Designing a Minibinder for a DUF1877 Protein

A surface built largely from loops poses an awkward chemical problem. The site on this DUF1877 domain-containing protein from Paenibacillus mixed aromatic and aliphatic side chains with acidic residues and exposed backbone. A binder had to cover the greasy parts while supplying partners for the polar groups beside them.

The target sequence was: MGMTGKLHRISMDTLEGMIESAISVTDFIFDEEQEQHALDIDKAWHAIHYLLNGSGWEGELPLFNVILGGTELEEDAGCGPIRYLTNGEVKEVASAMAEITAHELKERFDPETMSELEIYPSWDWRASEEWTYILDYYKEVRDYYAEAARNNDAMLLYLM

The starting design, a helical minibinder of 85 residues, was: QKYDELLKEIDEIIELLKELIKEGKDPEEYWILGVRLYGLYYKVEREKKKGNDENFEEFAEKILKKIKKIREEIFKLIKEEKKKQ

The predicted pose of the binder on its target:
Amino acid sequence: MGMTGKLHRISMDTLEGMIESAISVTDFIFDEEQEQHALDIDKAWHAIHYLLNGSGWEGELPLFNVILGGTELEEDAGCGPIRYLTNGEVKEVASAMAEITAHELKERFDPETMSELEIYPSWDWRASEEWTYILDYYKEVRDYYAEAARNNDAMLLYLM
Amino acid sequence: QKYDELLKEIDEIIELLKELIKEGKDPEEYWILGVRLYGLYYKVEREKKKGNDENFEEFAEKILKKIKKIREEIFKLIKEEKKKQ
């Protein structure tokens, strides 16, 4: 059914436990109690990255960290290593996203470029009306980062 | 040890790609390899930027070029599989 993007707020104490291998990352993210707190952004992850960075696989900090950045942990969620952001990196991301309006994002939405860049899931974006789908998930990502920043949380990033 | 781990990851991706080409699989399988290759590229690039090991920097440059060529092949295959639909 495709690759799904996940963001998962955690405390810095939990992150430190994961870095020190005292807490299994995969046991944590697949635990039923913890899983309910992750944000599932479906297949929108690559389009959100493109809108923020103007590229399929590159970008500048802090906006690169929203989807594809971070530091690798050794465990894998199915579609690559799980990555983390510290609470400081989360705050930088949240501040940068707060400065971007929905209007600015709509102006960046370029179906021709997105199709040429093969933005996942490689639809012909010129024939698609997926803007509302992407915008709705973008807003959830923005709000999730804002809440994480307010709570001094770290973040796990992964595809599955 | 760092060199061996990177070469092993590259070899695994290449072997999986050969299997996918032979079997004519779903474009989604190529995408999974593309994402793994992105992760590897990012790991090598960050290690190179540390700039503390001249031998690793030279090795990294060669590996980054190889990774880029494999990535281009993966996206070419994705595009070709889309045309069959």

All structures and outcomes here were computational predictions, not measurements. The binder initially presented its second helix, from Glu28 to Arg46, to the site, with support from its third helix. A script chose the changes, always in the binder, and each candidate was built on and compared with the best design so far.

1. The first candidate had arginine in place of Lys43, isoleucine in place of Arg46 and leucine in place of Lys82, and was predicted to destabilize the complex. No reliable binding pose emerged. Lys43 and Lys82 had formed salt bridges with the target's Glu72 and Glu118, respectively, and Arg46 had hydrogen-bonded to the backbone of its Gly70. Arginine kept a positive charge, but the two hydrocarbon side chains could offer neither charge nor hydrogen bonds, a possible source of the loss. The starting design was retained.

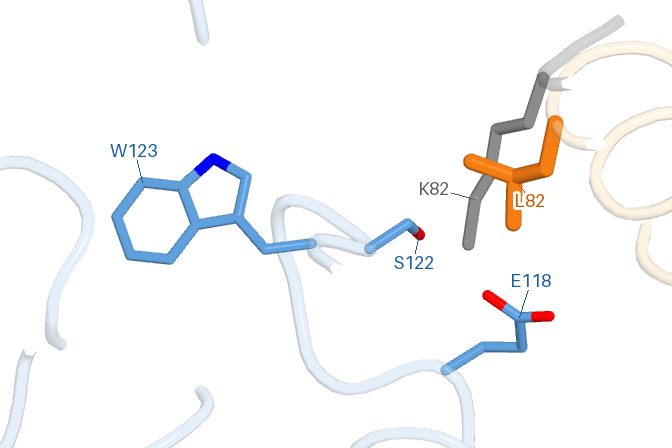
Leucine in place of Lys82, laid onto the earlier pose near the target's Glu118, Ser122 and Trp123, with the old side chain gray, the new one orange and target residues blue. Only one of the repeated predictions is pictured each time, with dashes for its possible hydrogen bonds; some don't hold up in repeat predictions, and the text doesn't count them.

2. Methionine in place of Tyr38, valine in place of Tyr42 and histidine in place of Lys43 were together predicted to be harmful, and were discarded. Between them, the tyrosines had covered the target's Trp57, Phe64, Leu68 and Gly69 and hydrogen-bonded to its backbone at Leu68 and Gly70. The candidate could not be placed with confidence. Removing two rings, two hydroxyl groups and a dependable charge offered several explanations, which could not be separated.

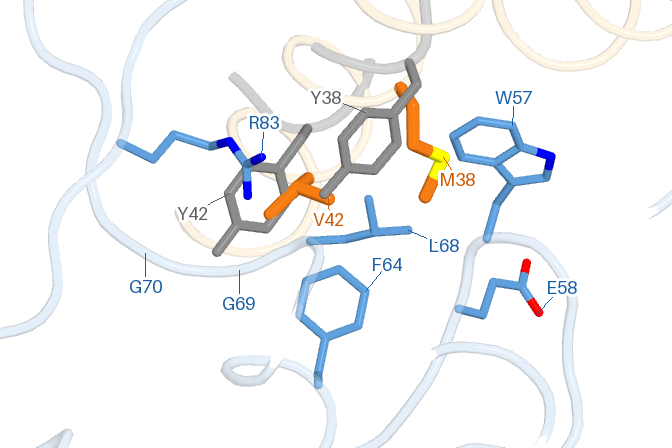
Methionine in place of Tyr38 and valine in place of Tyr42, with the target's Trp57, Phe64, Leu68 and Gly70.

3. With isoleucine in place of Lys43 and glutamate in place of Lys82, the prediction was a strongly destabilized complex. Both original salt bridges became chemically impossible, and the new glutamate would have faced the like charge of the target's Glu118. Poorer charge matching was the likely cause, although there was no dependable pose in which to check it. Neither change was kept.

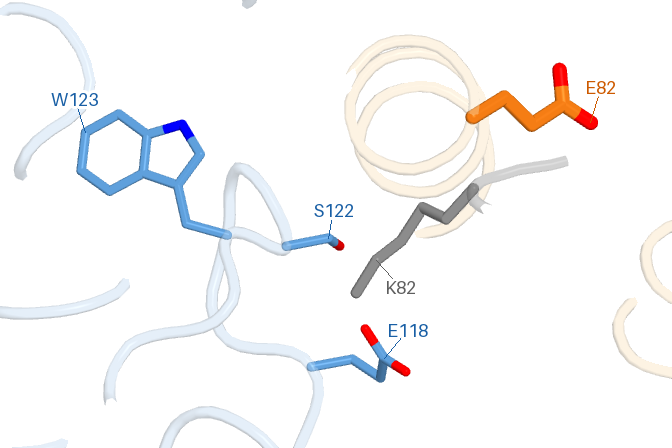
Glutamate in place of Lys82, laid onto the earlier pose beside the target's Glu118 and Ser122.

4. The next candidate carried valine in place of Ile32, threonine in place of Tyr42 and asparagine in place of Arg46. It too was predicted to be harmful and was dropped, its position on the target unresolved. Every replacement was shorter than the original, so the binder may have fallen short of the target's Met3, Phe64 and Gly70, which these positions had respectively reached.

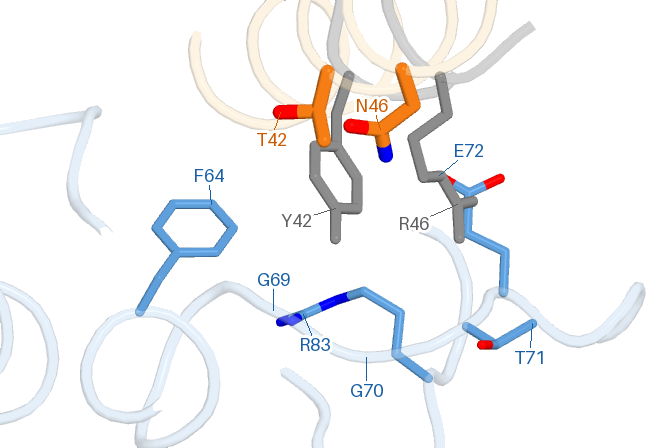
Threonine in place of Tyr42 and asparagine in place of Arg46, near the target's Phe64, Gly69 and Gly70.

5. Alanine in place of Glu28, together with lysine in place of Arg46, was predicted to destabilize the complex severely. Glu28 had lain against the target's Gly2 and Tyr120, hydrogen-bonding to that tyrosine and to the backbone of Met3. Alanine could make neither bond, whereas lysine could still donate one as arginine had. Suspicion therefore fell on position 28, though no credible pose was found. The starting design remained the best.

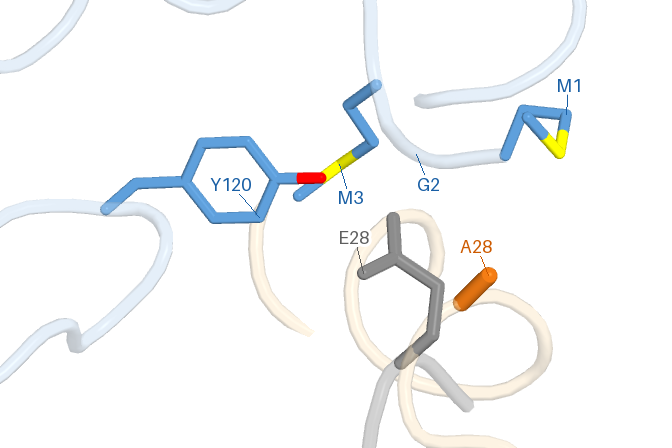
Alanine in place of Glu28, laid onto the earlier pose by the target's Gly2, Met3 and Tyr120.

6. Histidine in place of Tyr38, arginine in place of Lys43 and isoleucine in place of Arg46 were predicted to be harmless as a set, but brought no gain and were not adopted. His38 reproduced the tyrosine's contacts, and Arg43 kept the salt bridge to the target's Glu72. Ile46 made no lasting contact, and the binder's Ile32 left the target's Met3 while its Arg71 reached Trp57. Because candidate 1 shared two of these changes, either its Leu82 had been costly or His38 compensated here.

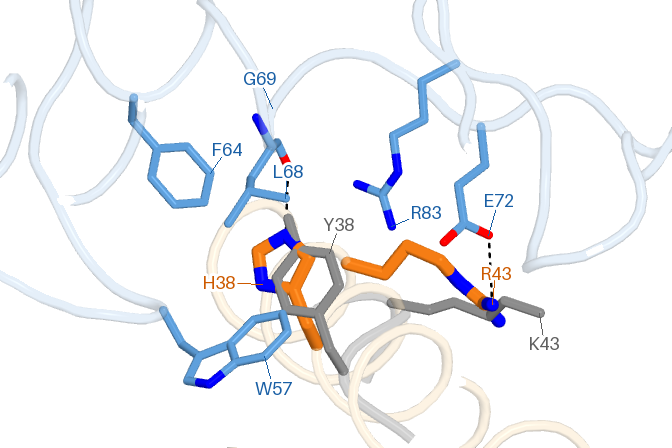
Histidine in place of Tyr38 and arginine in place of Lys43, with the target's Trp57, Phe64, Leu68 and Glu72.

7. A candidate with histidine in place of Tyr38 and lysine in place of Arg46 was predicted to stabilize the complex, and became the best design so far. His38 stayed against the target's Trp57 and Phe64, though not Leu68. Lys46 preserved the hydrogen bond to the target's Gly70 backbone and added one to Thr71, while the binder's Arg36 met Gly80. A flexible amine may have suited this loop well, but the credit belonged to the pair of changes. The result also strengthened the case against Ala28 in candidate 5.

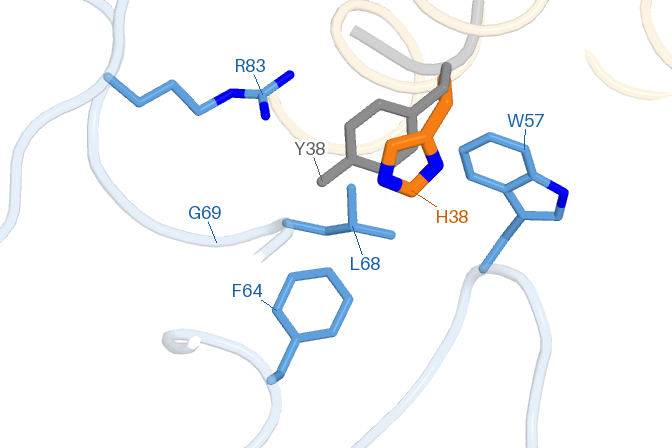
Histidine in place of Tyr38, among the target's Trp57, Phe64 and Leu68.

8. Histidine in place of Trp31, phenylalanine in place of Gly39 and arginine in place of Lys43 were predicted to be very helpful, and all were carried forward. Gly39 had scarcely grazed the target, whereas Phe39 rested against its Leu68, Pro81 and Arg83, apparently filling vacant space with a nonpolar ring. His31 gave up the tryptophan's contacts with the target's Met3, His46, Trp57 and Ile119, but still touched Tyr120 and hydrogen-bonded to Ser122. The binder's Val35 now reached the target's Trp45 and Trp57, perhaps because the smaller ring let the helix settle differently. Arg43 maintained the existing salt bridge. Phe39 was the most evident gain, although it was not tested alone.

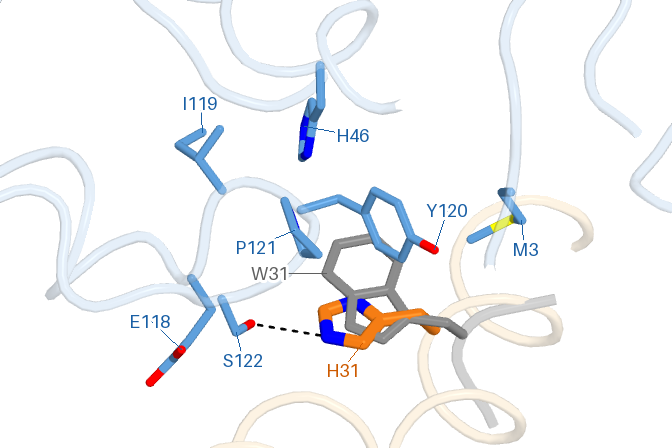
Histidine in place of Trp31, with the target's Met3, His46, Tyr120 and Ser122.

9. Lysine in place of Glu28 and alanine in place of Phe39 were predicted to do great harm, and were rejected. The binder no longer had a well-defined pose. Lysine could not accept the hydrogen bonds that glutamate had presumably accepted from the target's Met3 backbone and Tyr120, and a methyl group could hardly span Leu68, Pro81 and Arg83. Either loss might have sufficed.

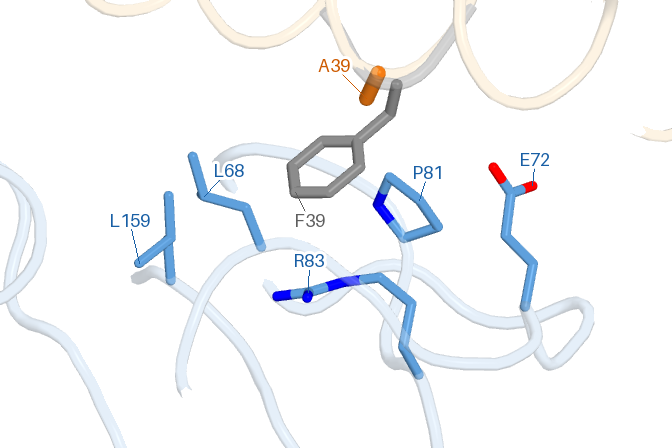
Alanine in place of Phe39, laid onto the earlier pose near the target's Leu68, Pro81 and Arg83.

10. Serine in place of Lys18 and lysine in place of Tyr41 were predicted to stabilize the complex, giving a new best design so far. Neither original residue had been in steady contact with the target. Ser18, on the first helix, now hydrogen-bonded to the target's Glu118. Lys41 made no persistent contact, so any contribution from it was unexplained. Nearby, His38 exchanged the target's Phe64 and a regained bond to the Leu68 backbone for a hydrogen bond to Trp57. Tyr42 also engaged that tryptophan through packing and a backbone hydrogen bond, while Val35 left the target's Leu159. Part of the benefit may thus have come from reseating the second helix.

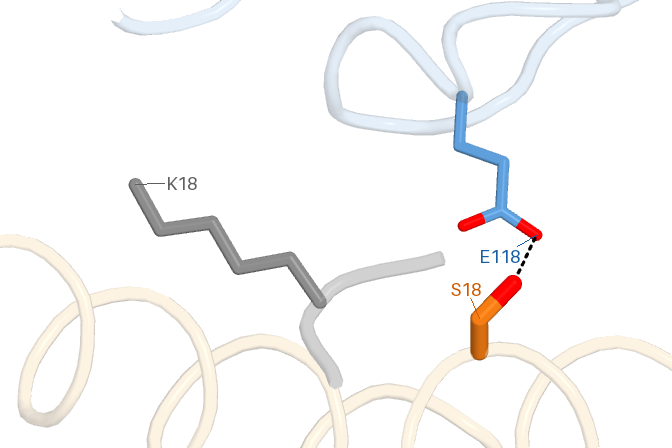
Serine in place of Lys18 beside the target's Glu118, with the old binder laid onto the new pose.

11. Proline in place of Lys2, threonine in place of Val35 and arginine in place of Tyr42 made a candidate predicted to be far less stable in complex. It lacked a trustworthy pose and was set aside. Lys2 had no regular partner on the target. Threonine, however, brought a hydroxyl group to where valine had met the target's Met3, Trp45 and Trp57, and arginine removed the ring that had lain against Trp57 and Phe64. Both plausibly spoiled nonpolar packing.

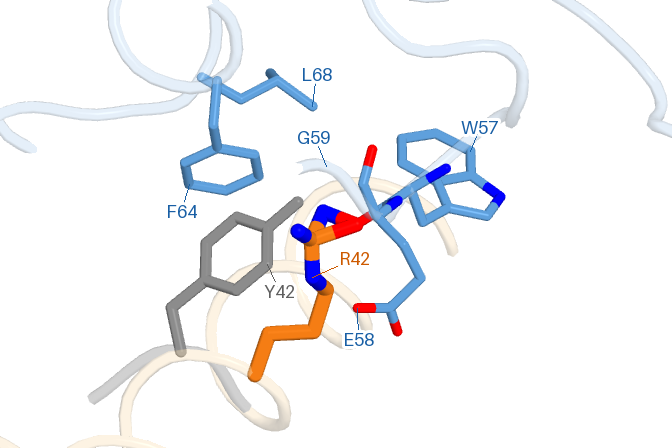
Arginine in place of Tyr42, near the target's Trp57, Glu58 and Phe64.

12. Arginine in place of Tyr42, this time with serine in place of Lys65, was predicted to be highly harmful and was not kept. Again the binding geometry was uncertain. Lys65, on the third helix, had not steadily touched the target, which pointed to position 42. A flexible, charged chain was probably a poor substitute for a ring against the target's Trp57 and Phe64.

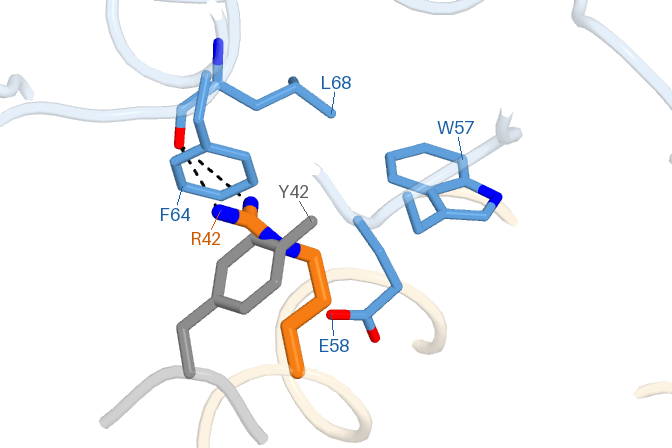
Arginine in place of Tyr42, with the target's Trp57, Phe64 and Leu68.

13. Phenylalanine in place of Val35 and tyrosine in place of Phe39 were predicted to destabilize the complex, so the best design so far stood. Phe35 kept the target's Trp57 but traded Met3 and Trp45 for Leu68, Gly80, Pro81, Arg83 and Leu159. Tyr39 left Leu68 and hydrogen-bonded to the target's backbone at Gly70 and Glu72, and the binder's Lys41 gained a salt bridge to Glu58. Meanwhile, the hydrogen bonds from Ser18 to the target's Glu118, and from His38 and Tyr42 to its Trp57, disappeared. The added bulk seemed to displace the binder, making new contacts at the expense of more useful ones.

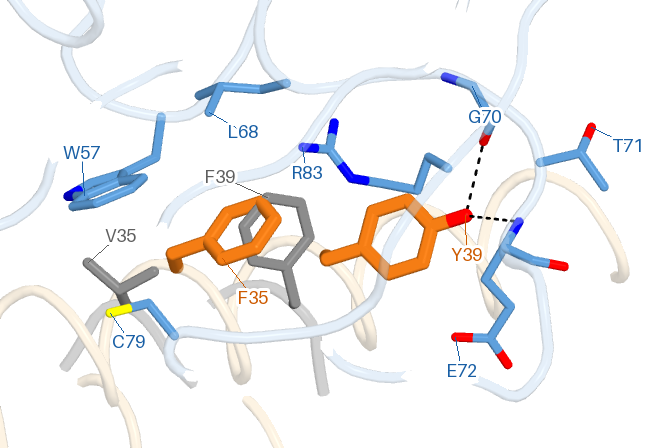
Phenylalanine in place of Val35 and tyrosine in place of Phe39, with the target's Trp57, Leu68, Gly70, Glu72 and Arg83.

14. Severe destabilization was predicted for threonine in place of Val35, arginine in place of Tyr42 and leucine in place of Lys82. No convincing arrangement was obtained, and the changes were discarded. Lys82 had by now lost its steady hold on the target, so the likelier cause was the polarity introduced at positions 35 and 42, on either side of the contact with the target's Trp57.

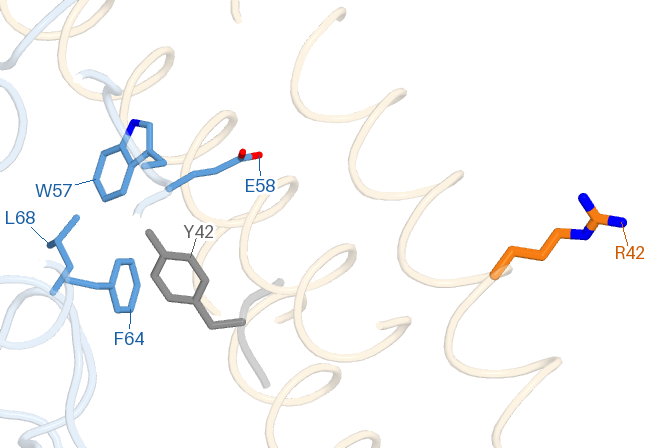
Arginine in place of Tyr42, laid onto the earlier pose by the target's Trp57 and Phe64.

15. Arginine in place of Tyr42 and leucine in place of Lys82, with Val35 untouched, were likewise predicted to be very harmful and were rejected. Keeping the valine did not restore a reliable pose, so Thr35 was not needed to explain the preceding result. Arg42 had now fared badly with varied companions, which strongly suggested that the tyrosine's packing and hydrogen bond at the target's Trp57 mattered.

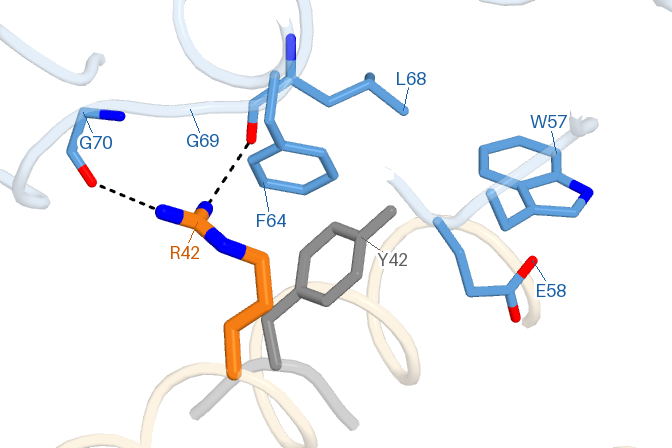
Arginine in place of Tyr42, with the target's Trp57, Phe64, Gly69 and Gly70.

16. Asparagine in place of Glu28 and glutamine in place of Val35 were predicted to destabilize the complex greatly, and were not retained. With no secure pose, the reasons had to be inferred. Asparagine was shorter than glutamate and uncharged, and may have failed to bridge the target's Met3 backbone and Tyr120. Glutamine would have pushed a polar amide among the target's Met3, Trp45 and Trp57.

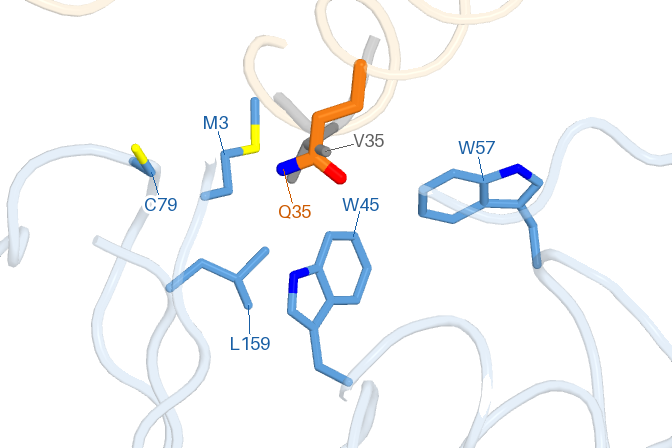
Glutamine in place of Val35, near the target's Met3, Trp45 and Trp57.

Candidate 10 was the best design overall, with a confidently modelled interface and a complex predicted to be far more stable than the starting one. It combined the changes of candidates 7, 8 and 10: Ser18, His31, His38, Phe39, Lys41, Arg43 and Lys46.

Its sequence was: QKYDELLKEIDEIIELLSELIKEGKDPEEYHILGVRLHFLKYRVEKEKKKGNDENFEEFAEKILKKIKKIREEIFKLIKEEKKKQ

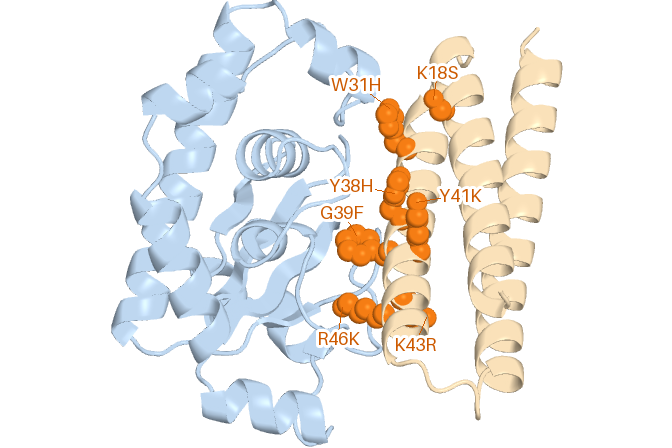
The whole final complex, with the target pale blue, the binder pale orange and side chains that differ from the start shown as orange spheres.

For this target, the predictions favored a closely fitted nonpolar center on the binder's second helix. Position 35 suited a small hydrophobic side chain against the target's Met3, Trp45 and Trp57, with Ile32 alongside on Met3 and Cys79. Position 39 suited phenylalanine over the target's Leu68, Pro81 and Arg83, and position 42 suited tyrosine against Trp57 and Phe64. Histidine served at 31 and 38, beside the target's Tyr120 and Trp57, respectively.

Around that center, the predictions favored well-placed polar groups: glutamate at 28 for the target's Met3 backbone and Tyr120, serine at 18 for its Glu118, positive charges at 36 and 43 for its Asp76 and Glu72, and lysine at 46 for its Gly70 backbone. They disfavored candidates that replaced Glu28 or Tyr42, removed the charge at 43, made position 35 polar, shrank Phe39, or enlarged 35 and 39 together. Because changes always came in groups, these single-position preferences remained inferences, best supported at 28 and 42.